# Mutating an antibody against a Rap1a immunity protein domain

The surface this antibody covers is mostly helical, with a hydrophobic patch of isoleucine and leucine, a scattering of charged side chains and a short loop at one edge. It belongs to a Rap1a immunity protein domain-containing protein from Hyphomicrobiales. Every structure and binding verdict here comes from computation, with no experiment behind it.

Target sequence: MPHLPRLSSGRSQALGLALSLLAGTQANAQSAGDVLDKMTPEQSTSYINGVVEGLAYARWLQDKPDRTGMACIYDWNYGDDAKANSRRLIAWLERHPDKPVGALVHTLIKKDCGA

Starting antibody Fv: VH: QVQLKESGPGILQPSQTLSLTCSFSGFSSPADRPRMSWIRQPSGKGLEWLAHIFDDDDKIYNPSLKSRLKISKDTSNNQVFLKITSVDTADTATYYCVQPRGKYWGQGTSVTVSS VL: DIVLTQSPGSLAVSLGQRATISCRASESLSLQYFQGLHWYQQKPGQPPKLLIYRADLRASGIPDRFSGSGSRTDFTLTINPVEADDVATYYCQQDYSYPFTFGAGTKLEIK

Backbone model:
């Protein structure tokens, strides 16, 4: 088994500032490196699919009642080009291991499906 | 350029502890985070993965050897270490330090356990 | 542990012909975002060199006469055309689950 994912326990800057509420703790999105290196293949696949589906739903909320953007995102990940898009995504994640997966997936989806 | 160089004792006796060092350089981007595996190869034989250390100091060991293996790192001096306790002649091999997914390999260091 | 069975153990191929090397895994190595099978070339006195990663992607600097194919449990490395510089031992390796494991190797010779 590779690794189960860990949420980074960062520090909050809130306790260090007069208007800050927390110090020494910071929630972090899963980085590409953590997803690729520390999750099992099943976990990483489920995580990435969850991110894509979340982006699709967020696009629907932005565009409703227009389904075109949401449909593009679903087809991007599950349609005829899914294999090619999955390959491009993994190469993209490998180049940016310190970036959040959500941001990296969004970048490719924006390129292929618009804003 | 990422460069990896292993060093070790060359020859040691059964029951001793094998200590190996991997010195690395050329890590210039987040994609080159200091994560290392140790892999060994007996002369004329196949390859055996031994252990991996992640940039956050998590460690994974080959279960068949776990009780005898210790991996560690010193990032301030750009080094990763492997110790194998209670060696015998079956531990005679060339030892490699390797970046994840085999992107970079050291030249290897030959270790002979003679009795 | 995932066992990788390579075949053949050795093969001799004429210059300019196609060489085909098989690797079979005891468990599936494939999911939508994961192809946990990689190929290495090793020449005597040298460390292994990555040829193909994630089943079918060529590593940087690897000529297109090397290609990989397959999924799940059955994978193939193809060298076409074979050149004299290709005399080496070839290994498949899986990183689907720990411990990472290698095939026993296939020696390629020119006949």
């Amino acid at each position: 088994m590779p690794h189960l994912p860990r949420l980074s326990s960062g520090r909050s800057q809130a306790l260090g500032l007069a208007l800050s509420l927390l110090a020494g703790t910071q929630a972090n999105a899963q980085s590409a490196g953590d997803v690729l290196d520390k999750m099992t293949p099943e976990q990483s696949t489920s995580y990435i699919n969850g991110v894509v589906e979340g982006l699709a739903y967020a696009r629907w909320l932005q565009d409703k009642p227009d389904r075109t953007g949401m449909a593009c995102i679903y087809d991007w990940n599950y349609g005829d080009d899914a294999k090619a898009n999955s390959r491009r995504l993994i190469a993209w994640l490998e180049r940016h291991p310190d970036k959040p997966v959500g941001a990296l997936v969004h970048t490719l989806i924006k390129k292929d499906c618009g804003a | 350029q990422v460069q990896l160089k292993e060093s070790g004792p060359g020859i040691l006796q059964p029951s001793q502890t094998l200590s190996l060092t991997c010195s690395f350089s050329g890590f210039s981007s987040p994609a080159d985070r200091p994560r290392m595996s140790w892999i060994r190869q007996p002369s004329g034989k196949g390859l055996e993965w031994l252990a991996h250390i992640f940039d956050d100091d998590d460690k994974i060991y080959n279960p068949s050897l776990k009780s005898r293996l210790k991996i560690s790192k010193d990032t301030s001096n750009n080094q990763v270490f492997l110790k194998i306790t209670s060696v015998d002649t079956a531990d005679t091999a060339t030892y490699y330090c390797v970046q994840p997914r085999g992107k970079y390999w050291g030249q290897g260091t030959s270790v002979t356990v003679s009795s | 542990d995932i066992v990788l069975t390579q075949s053949p153990g050795s093969l001799a191929v004429s210059l300019g012909q196609r060489a085909t090397i098989s690797c079979r895994a005891s468990e599936s190595l494939s999911l939508q975002y994961f192809q946990g099978l990689h190929w290495y070339q090793q020449k005597p006195g040298q460390p292994p060199k990555l040829l193909i990663y994630r089943a079918d992607l060529r590593a940087s600097g690897i000529p297109d006469r090397f290609s990989g194919s397959g999924s799940r449990t059955d994978f193939t490395l193809t060298i076409n055309p074979v050149e004299a510089d290709d005399v080496a031992t070839y290994y498949c390796q899986q990183d689907y689950s720990y411990p990472f494991t290698f095939g026993a190797g296939t020696k390629l010779e020119i006949k």

H: and L: mark heavy and light chain residues, numbered sequentially along each chain; target residues have no prefix. Each design is compared with the parent sequence, the best one so far.

## H:Pro34 to arginine and L:Tyr33 to phenylalanine

Mutating H:proline 34 to arginine and L:tyrosine 33 to phenylalanine is predicted to improve binding. L:Tyr33, in CDR-L1, lies against Thr45, Ile48, Asn49, Ser86, Leu89 and Ile90, and hydrogen bonds to Asn49 and Asn77. Phenylalanine gives up those bonds but keeps the packing, so the ring appears to matter more than the hydroxyl.

Neither residue at H:34 holds a steady contact, but neighboring H:Arg35 gains a salt bridge to Asp34 and packs against Gly33, hydrogen bonding to its backbone. Removing proline may let CDR-H1 settle differently, though either mutation could be behind the gain. Both enter the parent sequence.

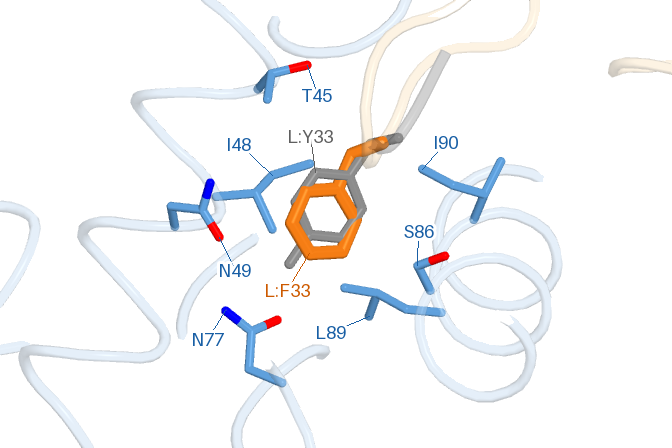
L:Tyr33 to phenylalanine beside Thr45, Ile48, Leu89 and Ile90, with the old side chain gray, the new one orange and target residues blue. In every panel, a dashed line is a polar contact in that particular model; the text follows the consensus of the predictions, so the two can differ.

## H:Ala31 to serine

With H:alanine 31 changed to serine, predicted binding is stronger. In the parent sequence this CDR-H1 alanine has no lasting contact with the target. Serine adds a hydroxyl with little extra bulk and hydrogen bonds to Asp98 in the edge loop, which probably explains the gain. The mutation is carried forward.

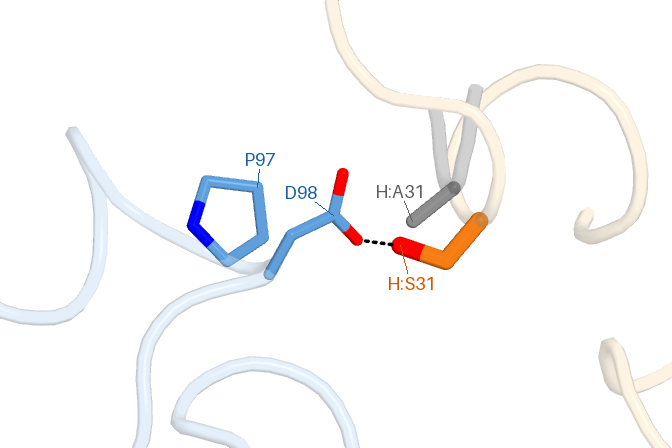
H:Ala31 to serine, with Pro97 and Asp98.

## L:Leu57 to proline

Changing L:leucine 57 to proline leaves predicted binding about the same. The leucine, in CDR-L2, rests against Ala91, while proline makes no steady contact. The antibody shifts: H:Phe54 gains packing on Asp37, H:Ser29 loses its hydrogen bond to Asp98, and H:Arg35 loses its bonds to Gly33 and Asp34. The contacts do not explain why these losses cost so little. The parent sequence stays.

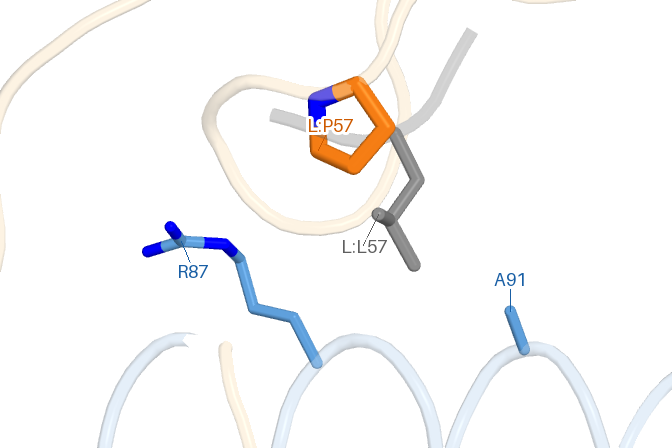
L:Leu57 to proline, with Arg87 and Ala91.

## H:Lys103 to asparagine

The design taking H:lysine 103 to asparagine is inferior by the score. Neither side chain at this CDR-H3 position engages the target, yet the pose moves and both H:Ser29 and H:Ser31 lose their hydrogen bonds to Asp98. An unfavorable approach between H:Asp55 and Asp34 also disappears, apparently without compensating. The lysine may help position the loops indirectly, and it is retained.

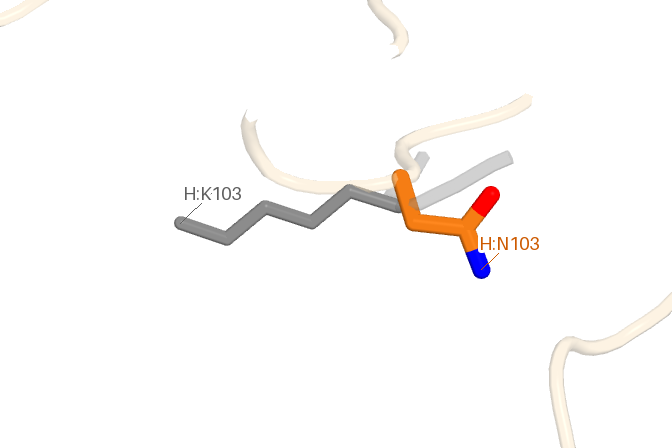
H:Lys103 to asparagine, with the parent overlaid on the new pose and no target residue near enough to draw.

## L:Phe34 to arginine

Replacing L:phenylalanine 34 with arginine makes the antibody far less likely to bind, by the model. The CDR-L1 phenylalanine packs against Pro41, and aromatic faces pair well with proline rings. With arginine, the model finds no reliable placement for the antibody, so no new contacts can be read. Losing the ring is a plausible cause, and the mutation is dropped.

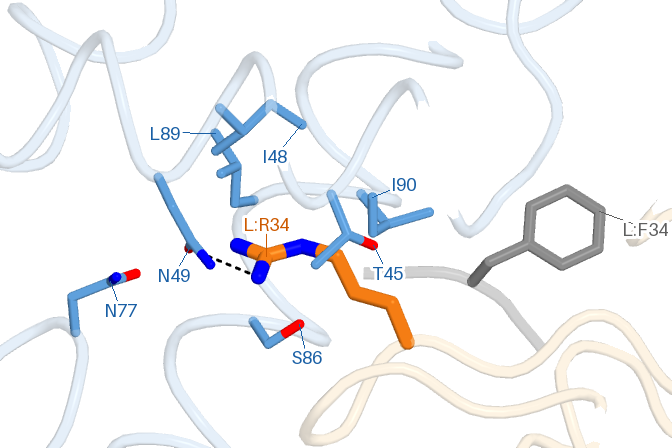
L:Phe34 to arginine, with target residues including Thr45, Ile48 and Ile90.

## H:Arg101 to threonine and L:Tyr53 to phenylalanine

Predicted binding is much weaker when H:arginine 101 becomes threonine and L:tyrosine 53 becomes phenylalanine. H:Arg101, in CDR-H3, forms salt bridges with both Asp37 and Glu94, and the short, neutral threonine reaches neither. Framework position L:53 packs on Glu94 with either ring. Elsewhere, L:Gln32 loses a hydrogen bond to Asn49 and the L:Arg54 backbone gains one to Arg87.

The missing salt bridges are the likelier cause, although the pairing leaves that unproven. Neither mutation is kept.

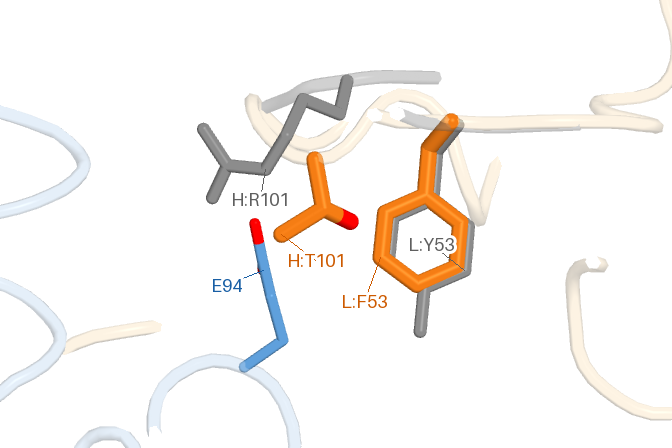
H:Arg101 to threonine and L:Tyr53 to phenylalanine near Glu94, with the parent overlaid on the new pose.

## H:Asp32 to glycine and L:Phe34 to leucine

Together, H:aspartate 32 to glycine and L:phenylalanine 34 to leucine are predicted to impair binding severely. The parent's aspartate only grazes Pro97, while its phenylalanine sits on Pro41; the mutant has no dependable pose. Leucine is hydrophobic but lacks a flat aromatic face, and glycine could loosen CDR-H1. Either might be responsible, and both are discarded.

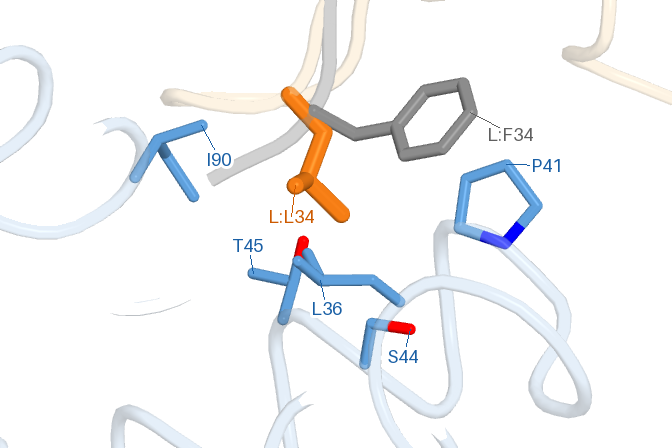
L:Phe34 to leucine, with Leu36, Pro41, Ser44, Thr45 and Ile90.

## H:Ser29 to valine and H:Arg35 to asparagine

A design combining H:serine 29 to valine with H:arginine 35 to asparagine is far inferior by the score. Valine cannot make serine's hydrogen bond and merely brushes Asp98. H:Arg35 binds the Gly33 backbone and forms salt bridges with Asp34 and Asp37, whereas the shorter, uncharged asparagine only just reaches Asp37. The pose also shifts.

Both mutations remove partners for acidic target residues, so each may contribute. The parent sequence is unchanged.

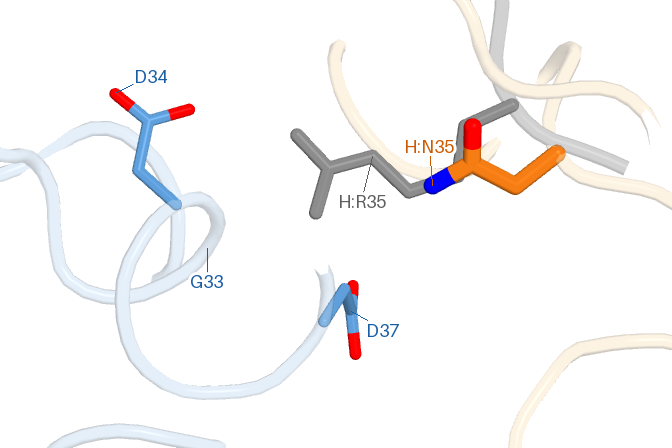
H:Arg35 to asparagine, with Gly33, Asp34 and Asp37.

## L:Phe34 to arginine and L:Tyr53 to phenylalanine

Pairing L:phenylalanine 34 to arginine with L:tyrosine 53 to phenylalanine gives much weaker predicted binding. The parent's rings contact Pro41 and Glu94 respectively, but the mutant cannot be placed with confidence. L:Arg34 does this on its own, so we learn only that L:Phe53 does not rescue it. The pair is set aside.

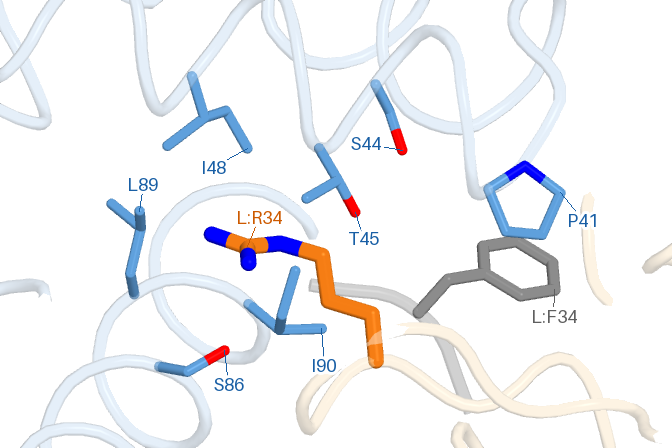
L:Phe34 to arginine, with target residues including Pro41, Ser44 and Thr45.

## L:Leu31 to phenylalanine

L:Leucine 31 to phenylalanine is predicted to impair binding. The leucine packs on Pro41 and Glu42, and the larger ring adds Thr45. However, adjacent L:Gln32 loses its hydrogen bonds to Asn77, and H:Arg101 trades its Asp37 salt bridge for a hydrogen bond to the Leu36 backbone. New contacts from H:His52 and H:Phe54 to Asp37 seem not to repay this. The extra bulk may disturb the surrounding fit, and leucine stays.

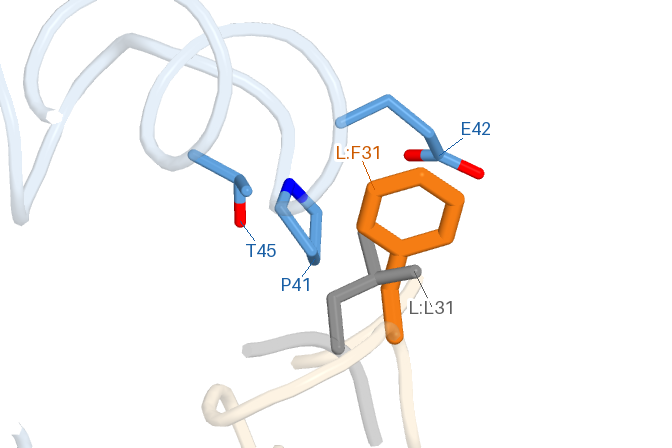
L:Leu31 to phenylalanine, with Pro41, Glu42 and Thr45.

## L:Phe34 to lysine

By the model, an antibody with L:phenylalanine 34 mutated to lysine is much less likely to bind. As with arginine, a flexible, charged chain replaces the ring on Pro41 and no trustworthy pose emerges. Since the leucine design fares similarly, albeit with a second mutation, the shared loss of the aromatic ring may matter more than charge. Phenylalanine remains.

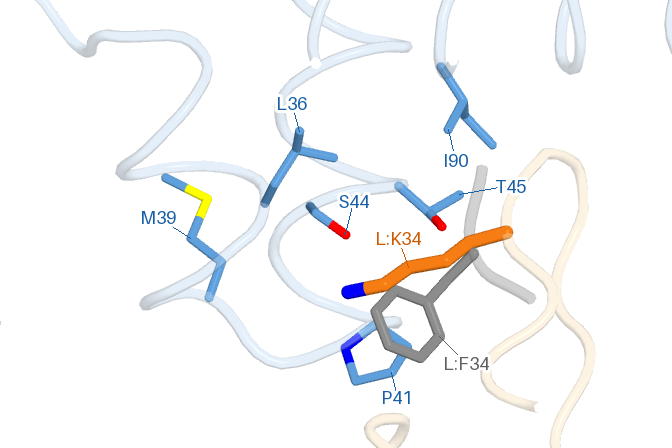
L:Phe34 to lysine, with target residues including Leu36, Met39 and Pro41.

## L:Tyr96 to histidine

Predicted binding weakens when L:tyrosine 96 is changed to histidine. This CDR-L3 tyrosine packs on Pro41 and hydrogen bonds to Glu42; histidine, probably too short, makes only glancing contact with them. Across the interface, H:Ser29 and H:Ser31 lose Asp98 and H:Arg35 loses its bond to the Gly33 backbone, despite a few gains elsewhere, such as L:Phe34 packing on Leu36. The mutation is not adopted.

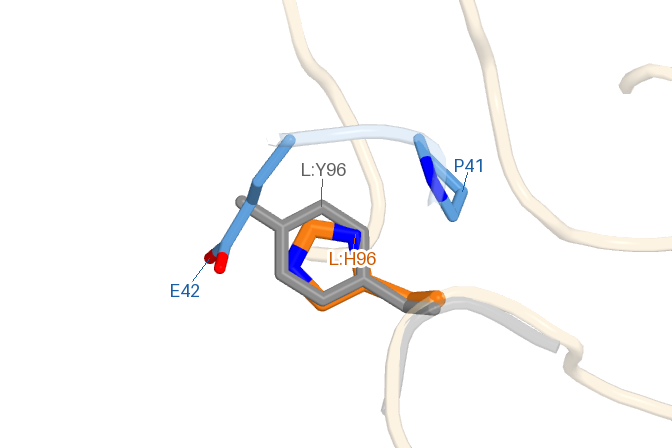
L:Tyr96 to histidine beside Pro41 and Glu42, with the parent overlaid on the new pose.

## L:Leu57 to phenylalanine

Mutating L:leucine 57 to phenylalanine yields a design that is superior by the score. The ring keeps leucine's contact with Ala91 and also packs against Arg87, whose long, positively charged side chain suits an aromatic neighbor. Given the neutral result with proline, leucine seems to contribute little here, while a larger ring finds useful surface. L:Phe57 joins the parent sequence.

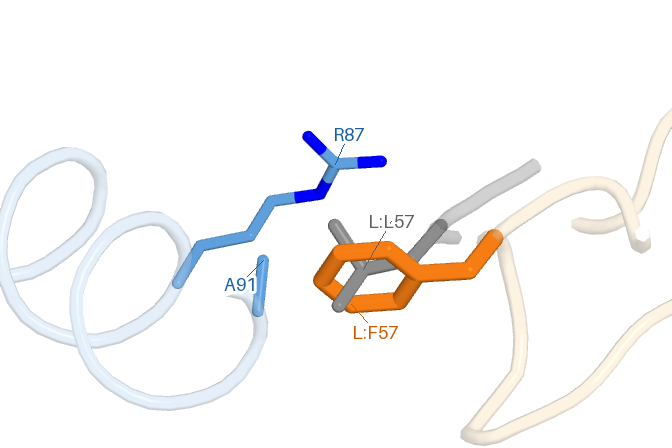
L:Leu57 to phenylalanine, with Arg87 and Ala91.

## H:Phe54 to tyrosine and L:Leu31 to asparagine

H:Phenylalanine 54 to tyrosine with L:leucine 31 to asparagine makes little difference to predicted binding. Either ring at H:54, in CDR-H2, packs on Lys38. Asparagine exchanges leucine's packing for hydrogen bonds to Thr45 and the Pro41 backbone. L:Phe33 and L:Phe34 gain packing, while L:Gln32 loses hydrogen bonds to Asn77 and Ser86. These changes may roughly cancel, and the parent sequence stands.

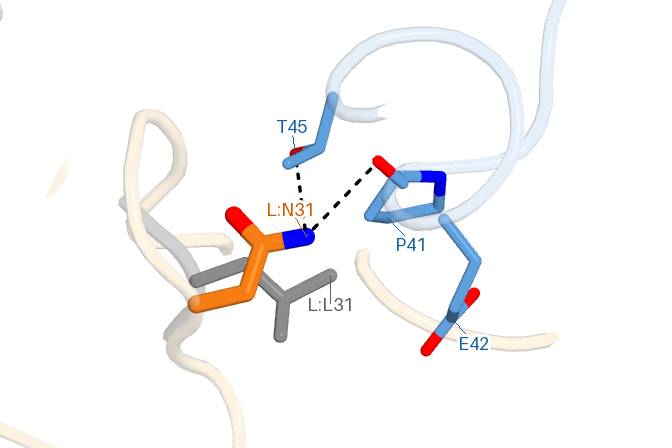
L:Leu31 to asparagine, with Pro41, Glu42 and Thr45.

## What this target wants from a binder

The best design carries H:Ser31, H:Arg34, L:Phe33 and L:Phe57. Its modelled interface is confident, and its predicted binding is far stronger than the starting antibody's.

Final sequence: VH: QVQLKESGPGILQPSQTLSLTCSFSGFSSPSDRRRMSWIRQPSGKGLEWLAHIFDDDDKIYNPSLKSRLKISKDTSNNQVFLKITSVDTADTATYYCVQPRGKYWGQGTSVTVSS VL: DIVLTQSPGSLAVSLGQRATISCRASESLSLQFFQGLHWYQQKPGQPPKLLIYRADFRASGIPDRFSGSGSRTDFTLTINPVEADDVATYYCQQDYSYPFTFGAGTKLEIK

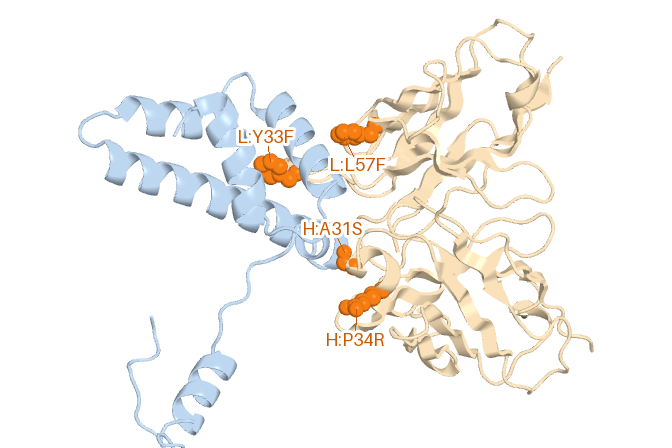
The final complex, with the target pale blue, the antibody pale orange and side chains that differ from the start as orange spheres.

On the light chain, the predictions favor aromatic rings: L:Phe33 on the patch around Ile48, Leu89 and Ile90, L:Phe34 on Pro41, L:Phe57 against Arg87 and Ala91, and L:Tyr96 spanning Pro41 and Glu42. L:Gln32 adds hydrogen bonds to Asn49 and Asn77.

On the heavy chain, they favor small hydroxyl side chains at H:29 and H:31 for Asp98. Arginines at H:35 and H:101 serve Asp34, Asp37 and Glu94, though each is only replaced alongside another mutation. Untested salt bridges complete the modelled interface: H:Asp56 and H:Asp58 with Lys38, L:Arg54 with Glu94, and L:Asp56 with Arg87.

The predictions argue against a positive charge in place of L:Phe34, a bulky ring at L:31, histidine at L:96 and stripping away partners for the target's acidic residues. They also favor keeping H:Lys103, even though it makes no steady contact of its own.